Side-chain substitutions in a nanobody against nucleoid-associated protein AQUSIP_14800

The target is the bacterial nucleoid-associated protein AQUSIP_14800.

Target sequence: MNKPTNDKIGLNEIMKRAQEMQKKLQDIQKQVAEMEITGQSGGGVVKIVMTGQHYAKKVTLDPNLLKEDKSIIEDLIAAAINDATDKIERSLRDKMGGLAGMKMPDGLGDLPK

Starting nanobody, numbered sequentially along its chain: QVQLQESGGGLVQAGGSLRLSCAASGYDISPYFVGWYRQAPGKEREFVAAIYSSGWTHYADSVKGRFTISRDNAKNTVYLQMNSLKPEDTAVYYCAALGRVGGRHGYYWGQGTQVTVSS

Computed backbone of the complex, before any changes:
């Protein structure tokens, strides 16, 4: 029995795969809203907890950092925000990779209009 | 224009020592944060040690008591003395400096030096 071609997949299978993708996207959105990511800089002397939606929840500064020049403190805070942002984006790419693993029939590039 | 060049890596047996150097050019590192980071294969880059402009030093828990960061401002160079090396210290070691570029903060990274600790 030869493998059937994608152009013979019925409408019910197309709709099933679309529903699976929508559910997975909803699950990812829920995971993103619930996650907390800690960005760090200076070896942990600045820690910033951010949500997957990029809201800051907590900023922690090592007391010894407060003895450094203002410009160093500011640069480390920016670096910690960037570290958190990079981690959030990497987590999103990993979650979206699960979506990319779902097979779509040929001819479905413009699913739902 | 800013360049950081690490050196001093190599192969060493467990229990041995290495001294890493990070020579800076294109700016004076003395008023800035300078740190050592490491990345083992398949793992995220992790913090090792830092020295601040005030002379304050800070270490990851995994290296405290074994590693010492220092600097020589006359040579514009930061050092990492690594003693009592363990196989888990195997990684590419990078130096990083936090400074300002065009009115913005930035990390400058070196190219890295390989440290391999055999059992």
């Amino acid at each position: 029995m030869n493998k059937p071609t994608n152009d013979k997949i019925g409408l019910n299978e197309i709709m099933k795969r679309a529903q699976e993708m929508q559910k997975k996207l909803q699950d990812i959105q829920k995971q993103v809203a619930e996650m907390e990511i800690t960005g760090q800089s200076g070896g942990g002397v600045v820690k910033i907890v951010m949500t997957g939606q990029h809201y800051a929840k907590k900023v922690t500064l090592d007391p010894n950092l407060l003895k450094e020049d203002k410009s160093i403190i500011e640069d480390l805070i920016a670096a910690a925000i960037n570290d958190a942002t990079d981690k959030i984006e990497r987590s999103l790419r990993d979650k979206m990779g699960g979506l990319a693993g779902m097979k779509m029939p040929d001819g479905l590039g413009d699913l739902p209009k | 224009q800013v360049q950081l060049q690490e050196s001093g890596g190599g192969l060493v047996q467990a229990g041995g020592s290495l001294r890493l150097s990070c020579a800076a050019s294109g700016y004076d590192i003395s008023p800035y944060f300078v740190g050592w980071y490491r990345q083992a294969p398949g793992k995220e880059r992790e913090f090792v040690a830092a020295i601040y402009s005030s002379g304050w030093t800070h270490y990851a828990d995994s290296v405290k008591g074994r590693f010492t960061i220092s600097r020589d401002n006359a040579k514009n160079t930061v050092y990492l003395q690594m003693n009592s090396l363990k196989p888990e210290d195997t990684a590419v070691y990078y130096c990083a400096a936090l400074g300002r570029v065009g009115g913005r903060h930035g990390y400058y990274w070196g190219q890295g030096t390989q440290v391999t600790v055999s059992s």

All structures and binding outcomes described here come from computation, and none has been measured experimentally.

The first round applies Y32→L in CDR1 and S54→I in CDR2 to the starting binder, which serves as the working design. Y32 only grazes target I72, while S54 forms a hydrogen bond with target E68. The predicted result for binding is parity with the working design, so neither substitution is kept. L32 stays marginal, and I54 rests against target K67 and E68, with a backbone hydrogen bond to the latter. These contacts may make up for the missing serine hydroxyl.

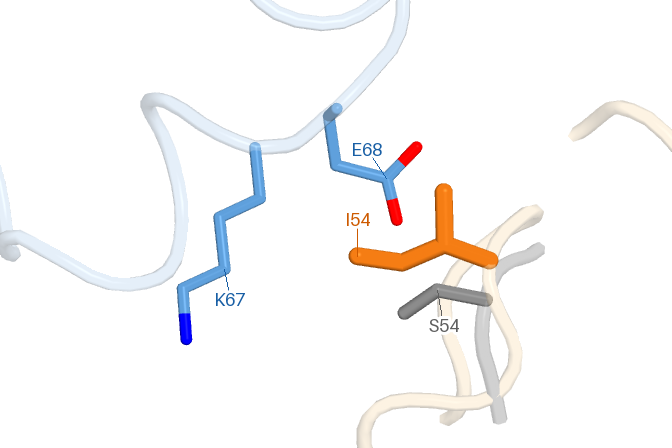
S54→I beside target K67 and E68, with the old side chain gray, the new one orange and target residues blue. Each close-up shows one of several predicted models, with close polar atoms joined by dashes; some don't hold up in repeat predictions, and the text doesn't count them.

The next round pairs F33→L in CDR1 with G99→R in CDR3. F33 lies against G42 in a target loop, and G99 just reaches target D75. Benchmarked against the working design, the variant ranks about equally for predicted binding and is set aside. The binder shifts on the target, and L33 meets the helical target residues I72 and L76 while R99 remains peripheral. One set of contacts seems to be traded for another of similar worth.

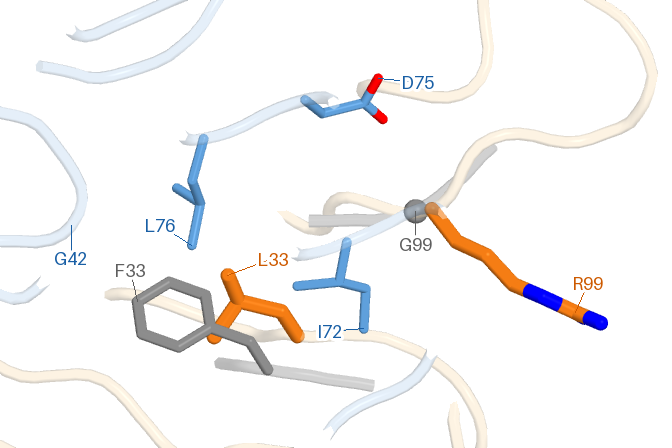
F33→L and G99→R, with target G42, I72, D75 and L76.

W56→S and H58→S are then made together in CDR2. W56 covers target V45, D62 and N64; H58 touches target G43 and V45 and hydrogen-bonds to the G43 backbone. Once both are made, the binder is expected to grip far more loosely, and the pair is dropped. No reliable bound arrangement emerges. Two serines are probably too small to cover the surface around target V45, though neither can be blamed individually.

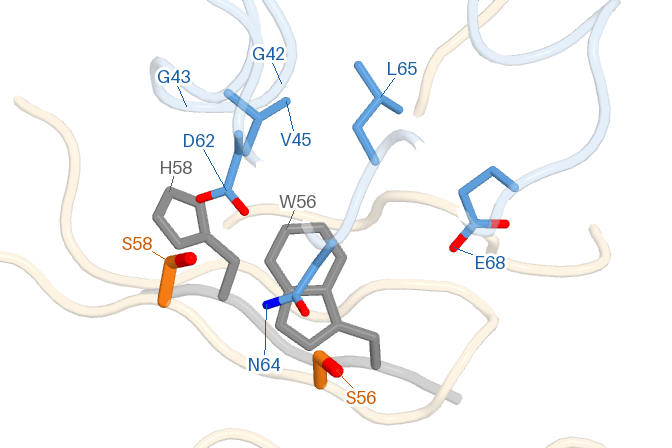
W56→S and H58→S, with target residues including G43, V45, D62 and N64.

Y52→K replaces a CDR2 tyrosine that hydrogen-bonds to the backbone of target G42 and leans on target E68. Carrying lysine, the binder is severely impaired in predicted binding, so tyrosine stays. The variant cannot be placed on the target with confidence. Although lysine could in principle pair with E68, the result suggests that a flexible, charged chain is a poor stand-in for the ring.

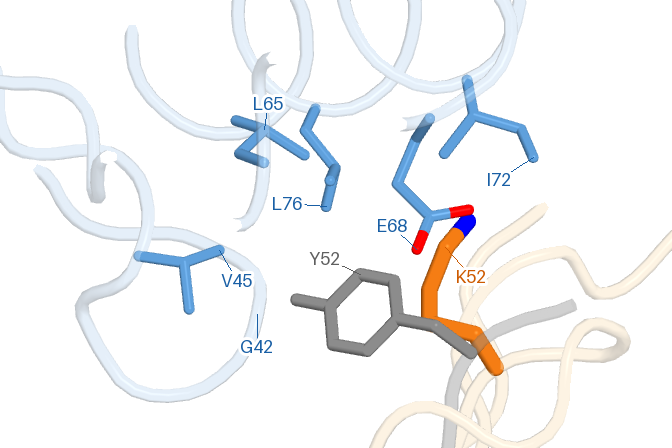
Y52→K amid target G42, V45, L65, E68, I72 and L76.

Y52→H and H58→L together alter the binder side chains that hydrogen-bond to the target backbone at G42 and G43, respectively. According to the prediction, they make the binder much worse at holding the target, and neither is retained. Its position is too uncertain for contacts to be assigned. The smaller, more polar ring at 52, the branched chain at 58, or both could be responsible.

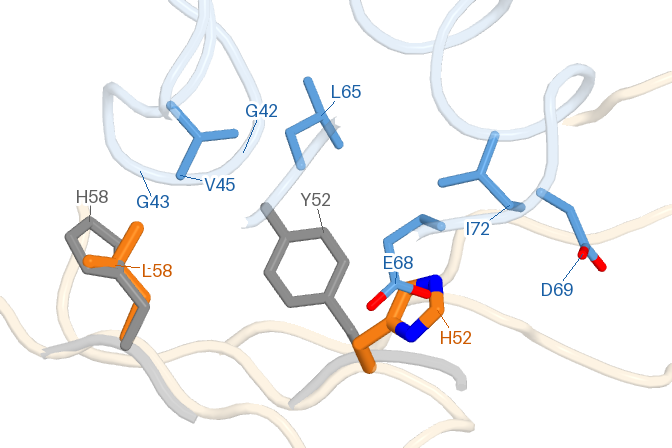
Y52→H and H58→L laid onto the earlier design's pose, near target G42, G43, V45 and E68.

G99→R is next made alone, at the CDR3 position that skims target D75. With it, the binder is predicted to grip about the same, and glycine remains. R99 finds no lasting partner on the target, which suggests that a positive charge gains little merely by being near an acidic residue.

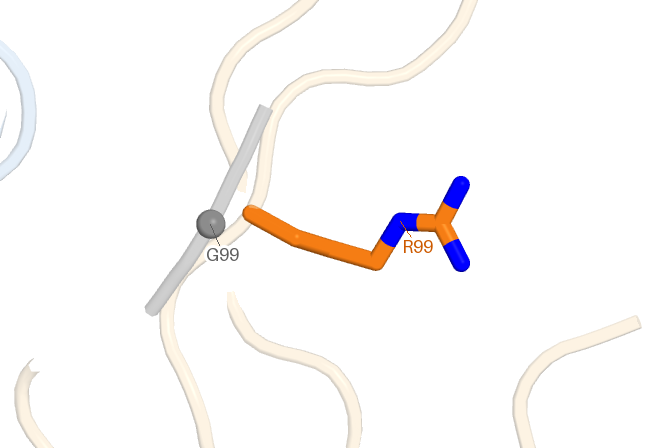
G99→R, with the old binder laid onto the new pose and no target residue close enough to draw.

Y52→R again removes the tyrosine that contacts target G42 and E68. When binding is computed, the result is a large loss relative to the working design, which stands. No dependable placement is found for the variant. Arginine and lysine fare alike, pointing to a site that is ill suited to a long cationic side chain despite the nearby glutamate.

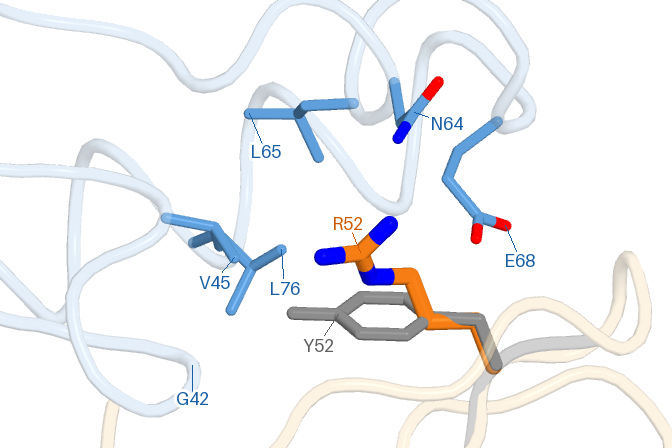
Y52→R among target G42, V45, N64, L65, E68 and L76.

W56→P takes away the indole that spans target V45, D62 and N64. Set against the working design, this variant ranks about level for modelled binding and is not adopted. P56 touches only N64, but binder F33 now reaches V45, framework F47 meets target G42, and binder Y52 hydrogen-bonds to D62. Neighboring residues appear able to compensate for the tryptophan.

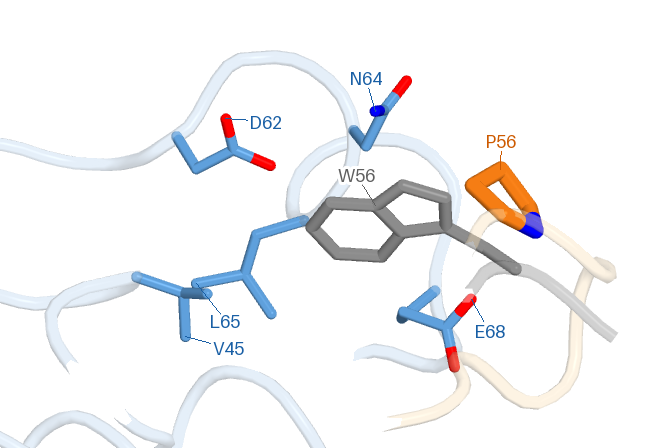
W56→P, with target V45, D62, N64, L65 and E68.

L98→G removes a CDR3 side chain that sits against D75 and L76 on a target helix. After this substitution the binder is expected to hold about as tightly as before, and leucine is retained. G98 makes no persistent contact, while binder W56 gains one with target L65. The leucine's packing may contribute less than its position suggests.

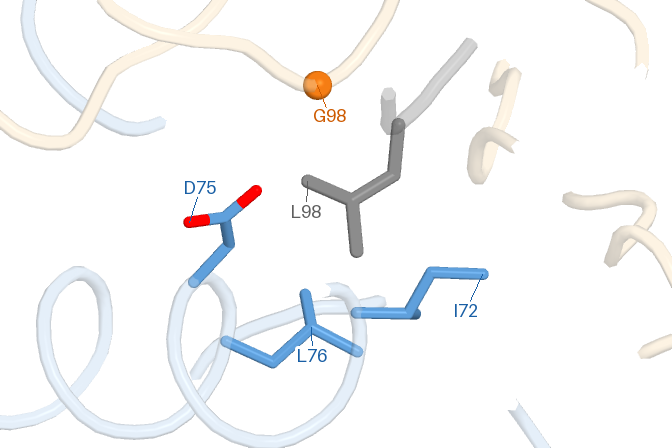
L98→G beside target I72, D75 and L76.

H58→M replaces the histidine that lies on target G43 and V45 and bonds to the G43 backbone. The binder carrying it is essentially unchanged in predicted binding, so the working design keeps histidine. M58 preserves the V45 contact, and binder Y107 leaves target A79 to hydrogen-bond with the backbone of target G42. The histidine's hydrogen bond thus seems dispensable, at least while V45 stays covered.

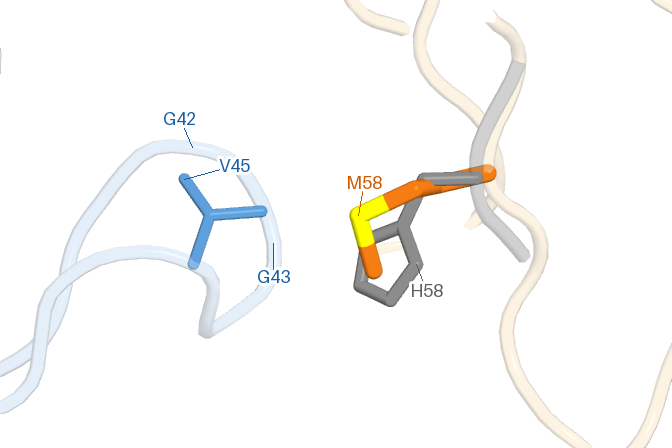
H58→M next to target G42, G43 and V45.

Y52→F deletes only the hydroxyl of the tyrosine that bonds to target G42 and touches target E68. The prediction is that this makes the binder better at holding the target, and the variant becomes the working design. F52 keeps the E68 contact and settles against target V45, L65 and L76, while binder W56 also reaches L65. Freed of a polar group that needs a partner, the ring can probably sit more fully in this hydrophobic patch. That reading also fits the poor showing of lysine, arginine and the histidine-containing pair.

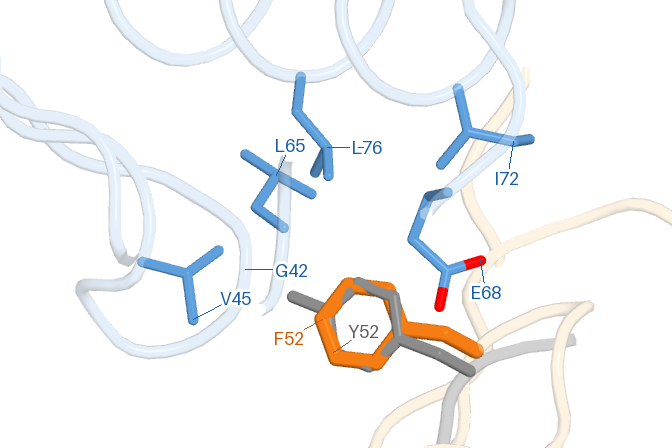
Y52→F amid target G42, V45, L65, E68, I72 and L76.

The following round combines Y32→R in CDR1 with R104→K in CDR3. In the working design Y32 rests on target I72, and R104 only brushes target N82. With both substitutions, the binder is predicted to grip better, and both are carried forward. R32 forms a salt bridge with target D75, whereas K104 makes glancing contact with target N82 and D86. The new charge pair is a plausible source of the gain, but the two substitutions are not tested separately.

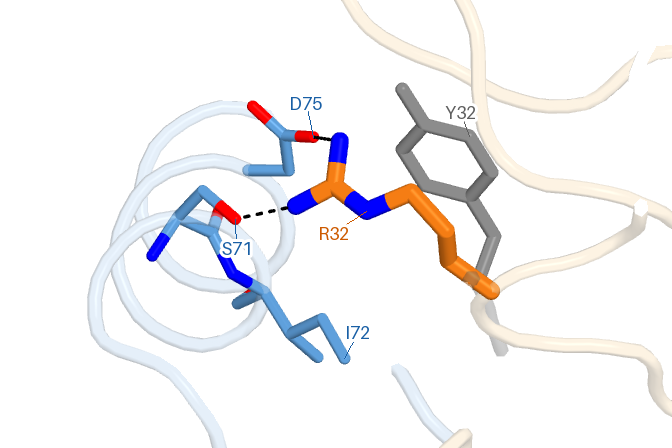
Y32→R beside target S71, I72 and D75.

H105→M changes a CDR3 residue that lies against target D75 and A78, hydrogen-bonds to D75 and has a backbone hydrogen bond with target N82. Computed binding shows a gain over the working design, and methionine is adopted. M105 gives up the hydrogen bond to D75, keeps the other contacts and extends to target A79. A flexible nonpolar chain probably fits the helix face formed by these two alanines better than a polar ring does.

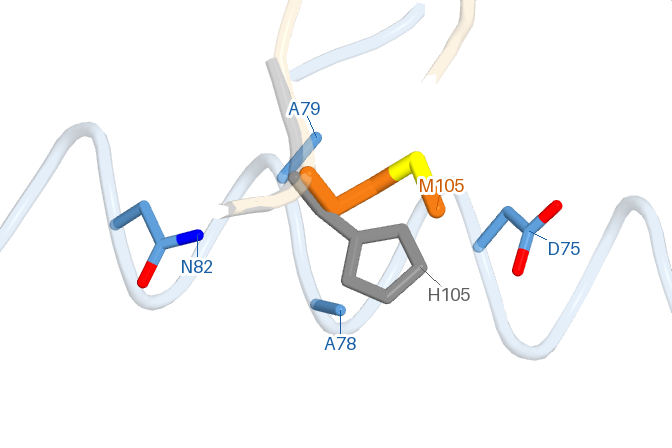
H105→M, with target D75, A78, A79 and N82.

P31→K alters a CDR1 proline that scarcely reaches target I72. Compared with the working design, the variant ranks about equally for predicted binding and is left aside. K31 has the same faint contact, so this position probably lies too far toward the rim for its charge to matter.

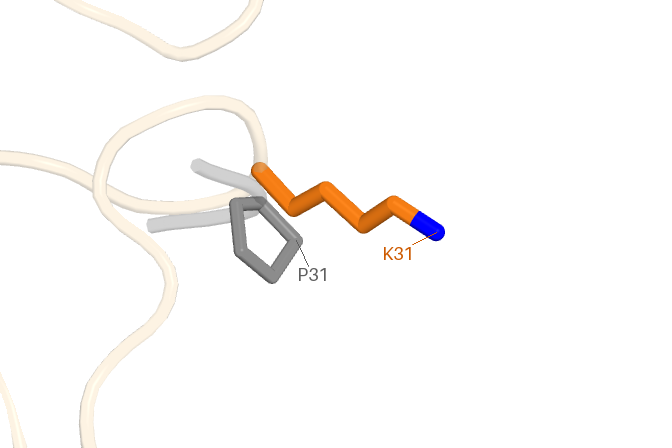
P31→K, with no target residue near enough to be drawn.

S54→H in CDR2 is then combined with L98→N in CDR3. S54 holds target E68 through side-chain and backbone hydrogen bonds, and L98 lies on target D75 and L76. Once these are made, the binder is expected to grip more loosely, so the working design is unchanged. H54 merely grazes target K67 and E68. N98 hydrogen-bonds to D75, while binder R32 loses both its salt bridge to D75 and its contact with target I72. The cost may come from the lost E68 bonds, from competition for D75, or from both.

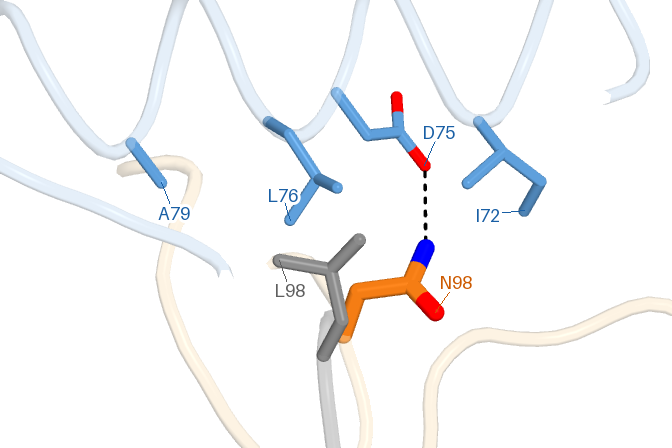
L98→N near target I72, D75, L76 and A79.

F33→M exchanges the CDR1 ring that rests on target G42 for a flexible thioether chain. Carrying it, the binder is about unchanged in modelled binding, and phenylalanine stays. M33 touches the same glycine, with a few contacts changing elsewhere. Together with the earlier leucine variant, this suggests that nonpolar bulk suffices here without an aromatic ring.

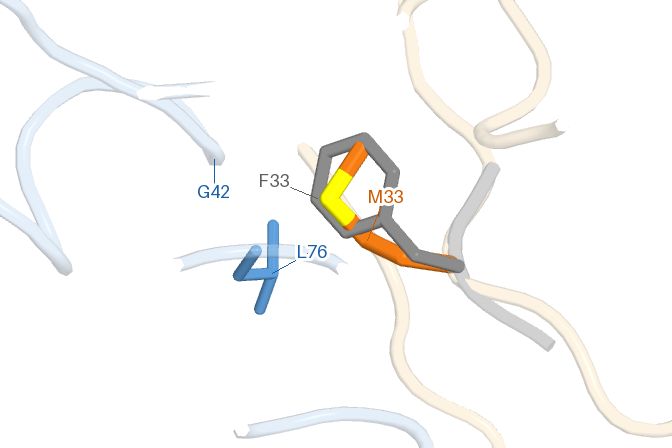
F33→M, with target G42 and L76.

Another round joins W56→K with L98→Y. W56 now covers target V45, D62, N64 and L65, and L98 contacts target D75 and L76. By the prediction, the pair makes the binder far worse at holding the target, and it is discarded. K56 sits close to the like charge of target K67. Y98 lies on target L76 and A79, while binder M105 loses A79 and binder R32 loses target I72. Since proline at 56 and glycine at 98 are each tolerated in the starting design, repulsion or crowding is a likelier cause than simple loss of the old side chains.

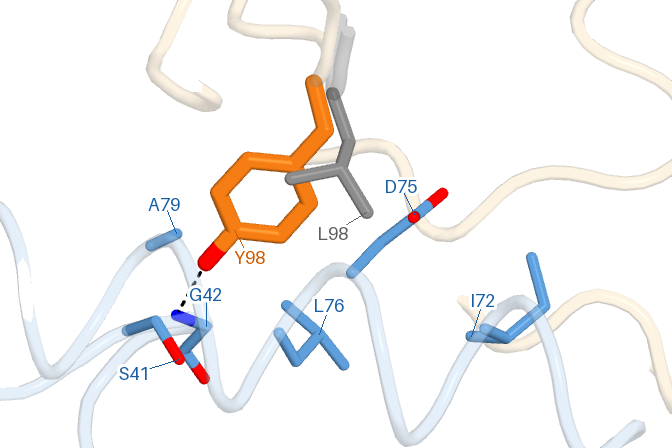
L98→Y, with target residues including I72, D75, L76 and A79.

M105→P and Y107→Q are made together in CDR3. M105 spans target D75, A78 and A79 and has a backbone hydrogen bond with target N82; Y107 bonds to the backbone of target G42. With this pair, the binder is predicted to grip much worse, and neither is kept. Both hydrogen bonds survive, but the packing of P105 shrinks to A78. Binder L98 also loses D75, and binder K104 loses the salt bridge it makes with target D86 in the working design. Proline may reshape the loop along the helix, although a cost from removing the ring at 107 cannot be excluded.

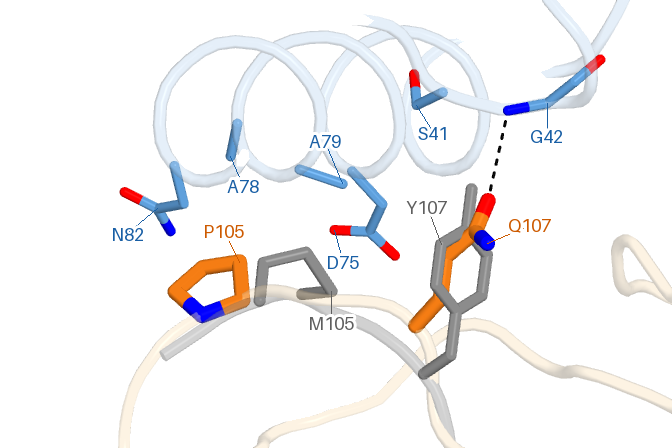
M105→P and Y107→Q, with target S41, G42, D75, A78, A79 and N82.

I29→V shortens a CDR1 residue that has no stable contact with the target. The computed result for binding is parity with the working design, and isoleucine is retained. V29 likewise stays off the target, which probably explains the lack of effect despite minor contact changes in CDR2.

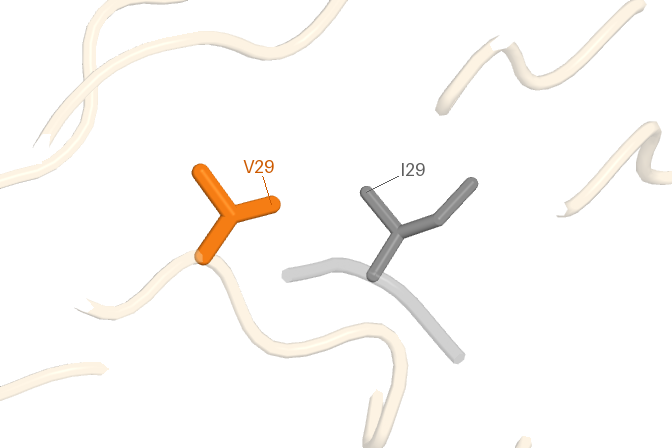
I29→V, with the old binder laid onto the new pose and no target residue within drawing range.

The best design overall carries Y32→R, Y52→F, R104→K and H105→M. It ranks far above the starting nanobody in predicted binding, and its interface is modelled with confidence.

Final sequence: QVQLQESGGGLVQAGGSLRLSCAASGYDISPRFVGWYRQAPGKEREFVAAIFSSGWTHYADSVKGRFTISRDNAKNTVYLQMNSLKPEDTAVYYCAALGRVGGKMGYYWGQGTQVTVSS

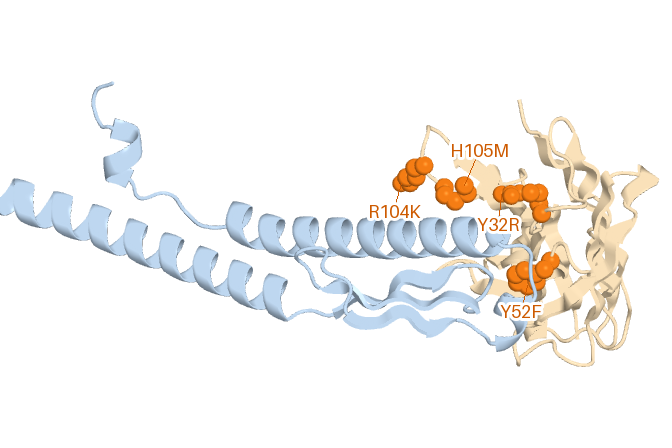
The whole final complex, with the target pale blue, the binder pale orange and side chains that differ from the start as orange spheres.

The predictions favor a binder that covers two nonpolar surfaces on this target and pairs with the acidic residues around them. At binder position 52 they favor phenylalanine, whose ring meets target V45, L65 and L76. At 105 they favor methionine, lying across target A78 and A79 with a backbone hydrogen bond to N82. Binder R32 and K104, favored as a pair, form salt bridges with target D75 and D86 in the final complex, while binder S53 and S54 hydrogen-bond to target E68.

Binder F33, F47, H58 and Y107 line the target's G42–G43 loop, W56 covers target V45 and the D62–L65 stretch, and L98 rests on target D75 and L76. Positions 33, 56, 58 and 98 each accept a single substitution with little predicted effect, as do the peripheral positions 29, 31 and 99.

The clearest thing to avoid is a positive charge at binder position 52. The predictions also disfavor several changes seen only in pairs: serines at both 56 and 58, histidine at 52 with leucine at 58, lysine at 56 with tyrosine at 98, proline at 105 with glutamine at 107 and, less severely, histidine at 54 with asparagine at 98. A position that tolerates losing its side chain may still be sensitive to one that brings a like charge or disturbs a neighbor's contacts.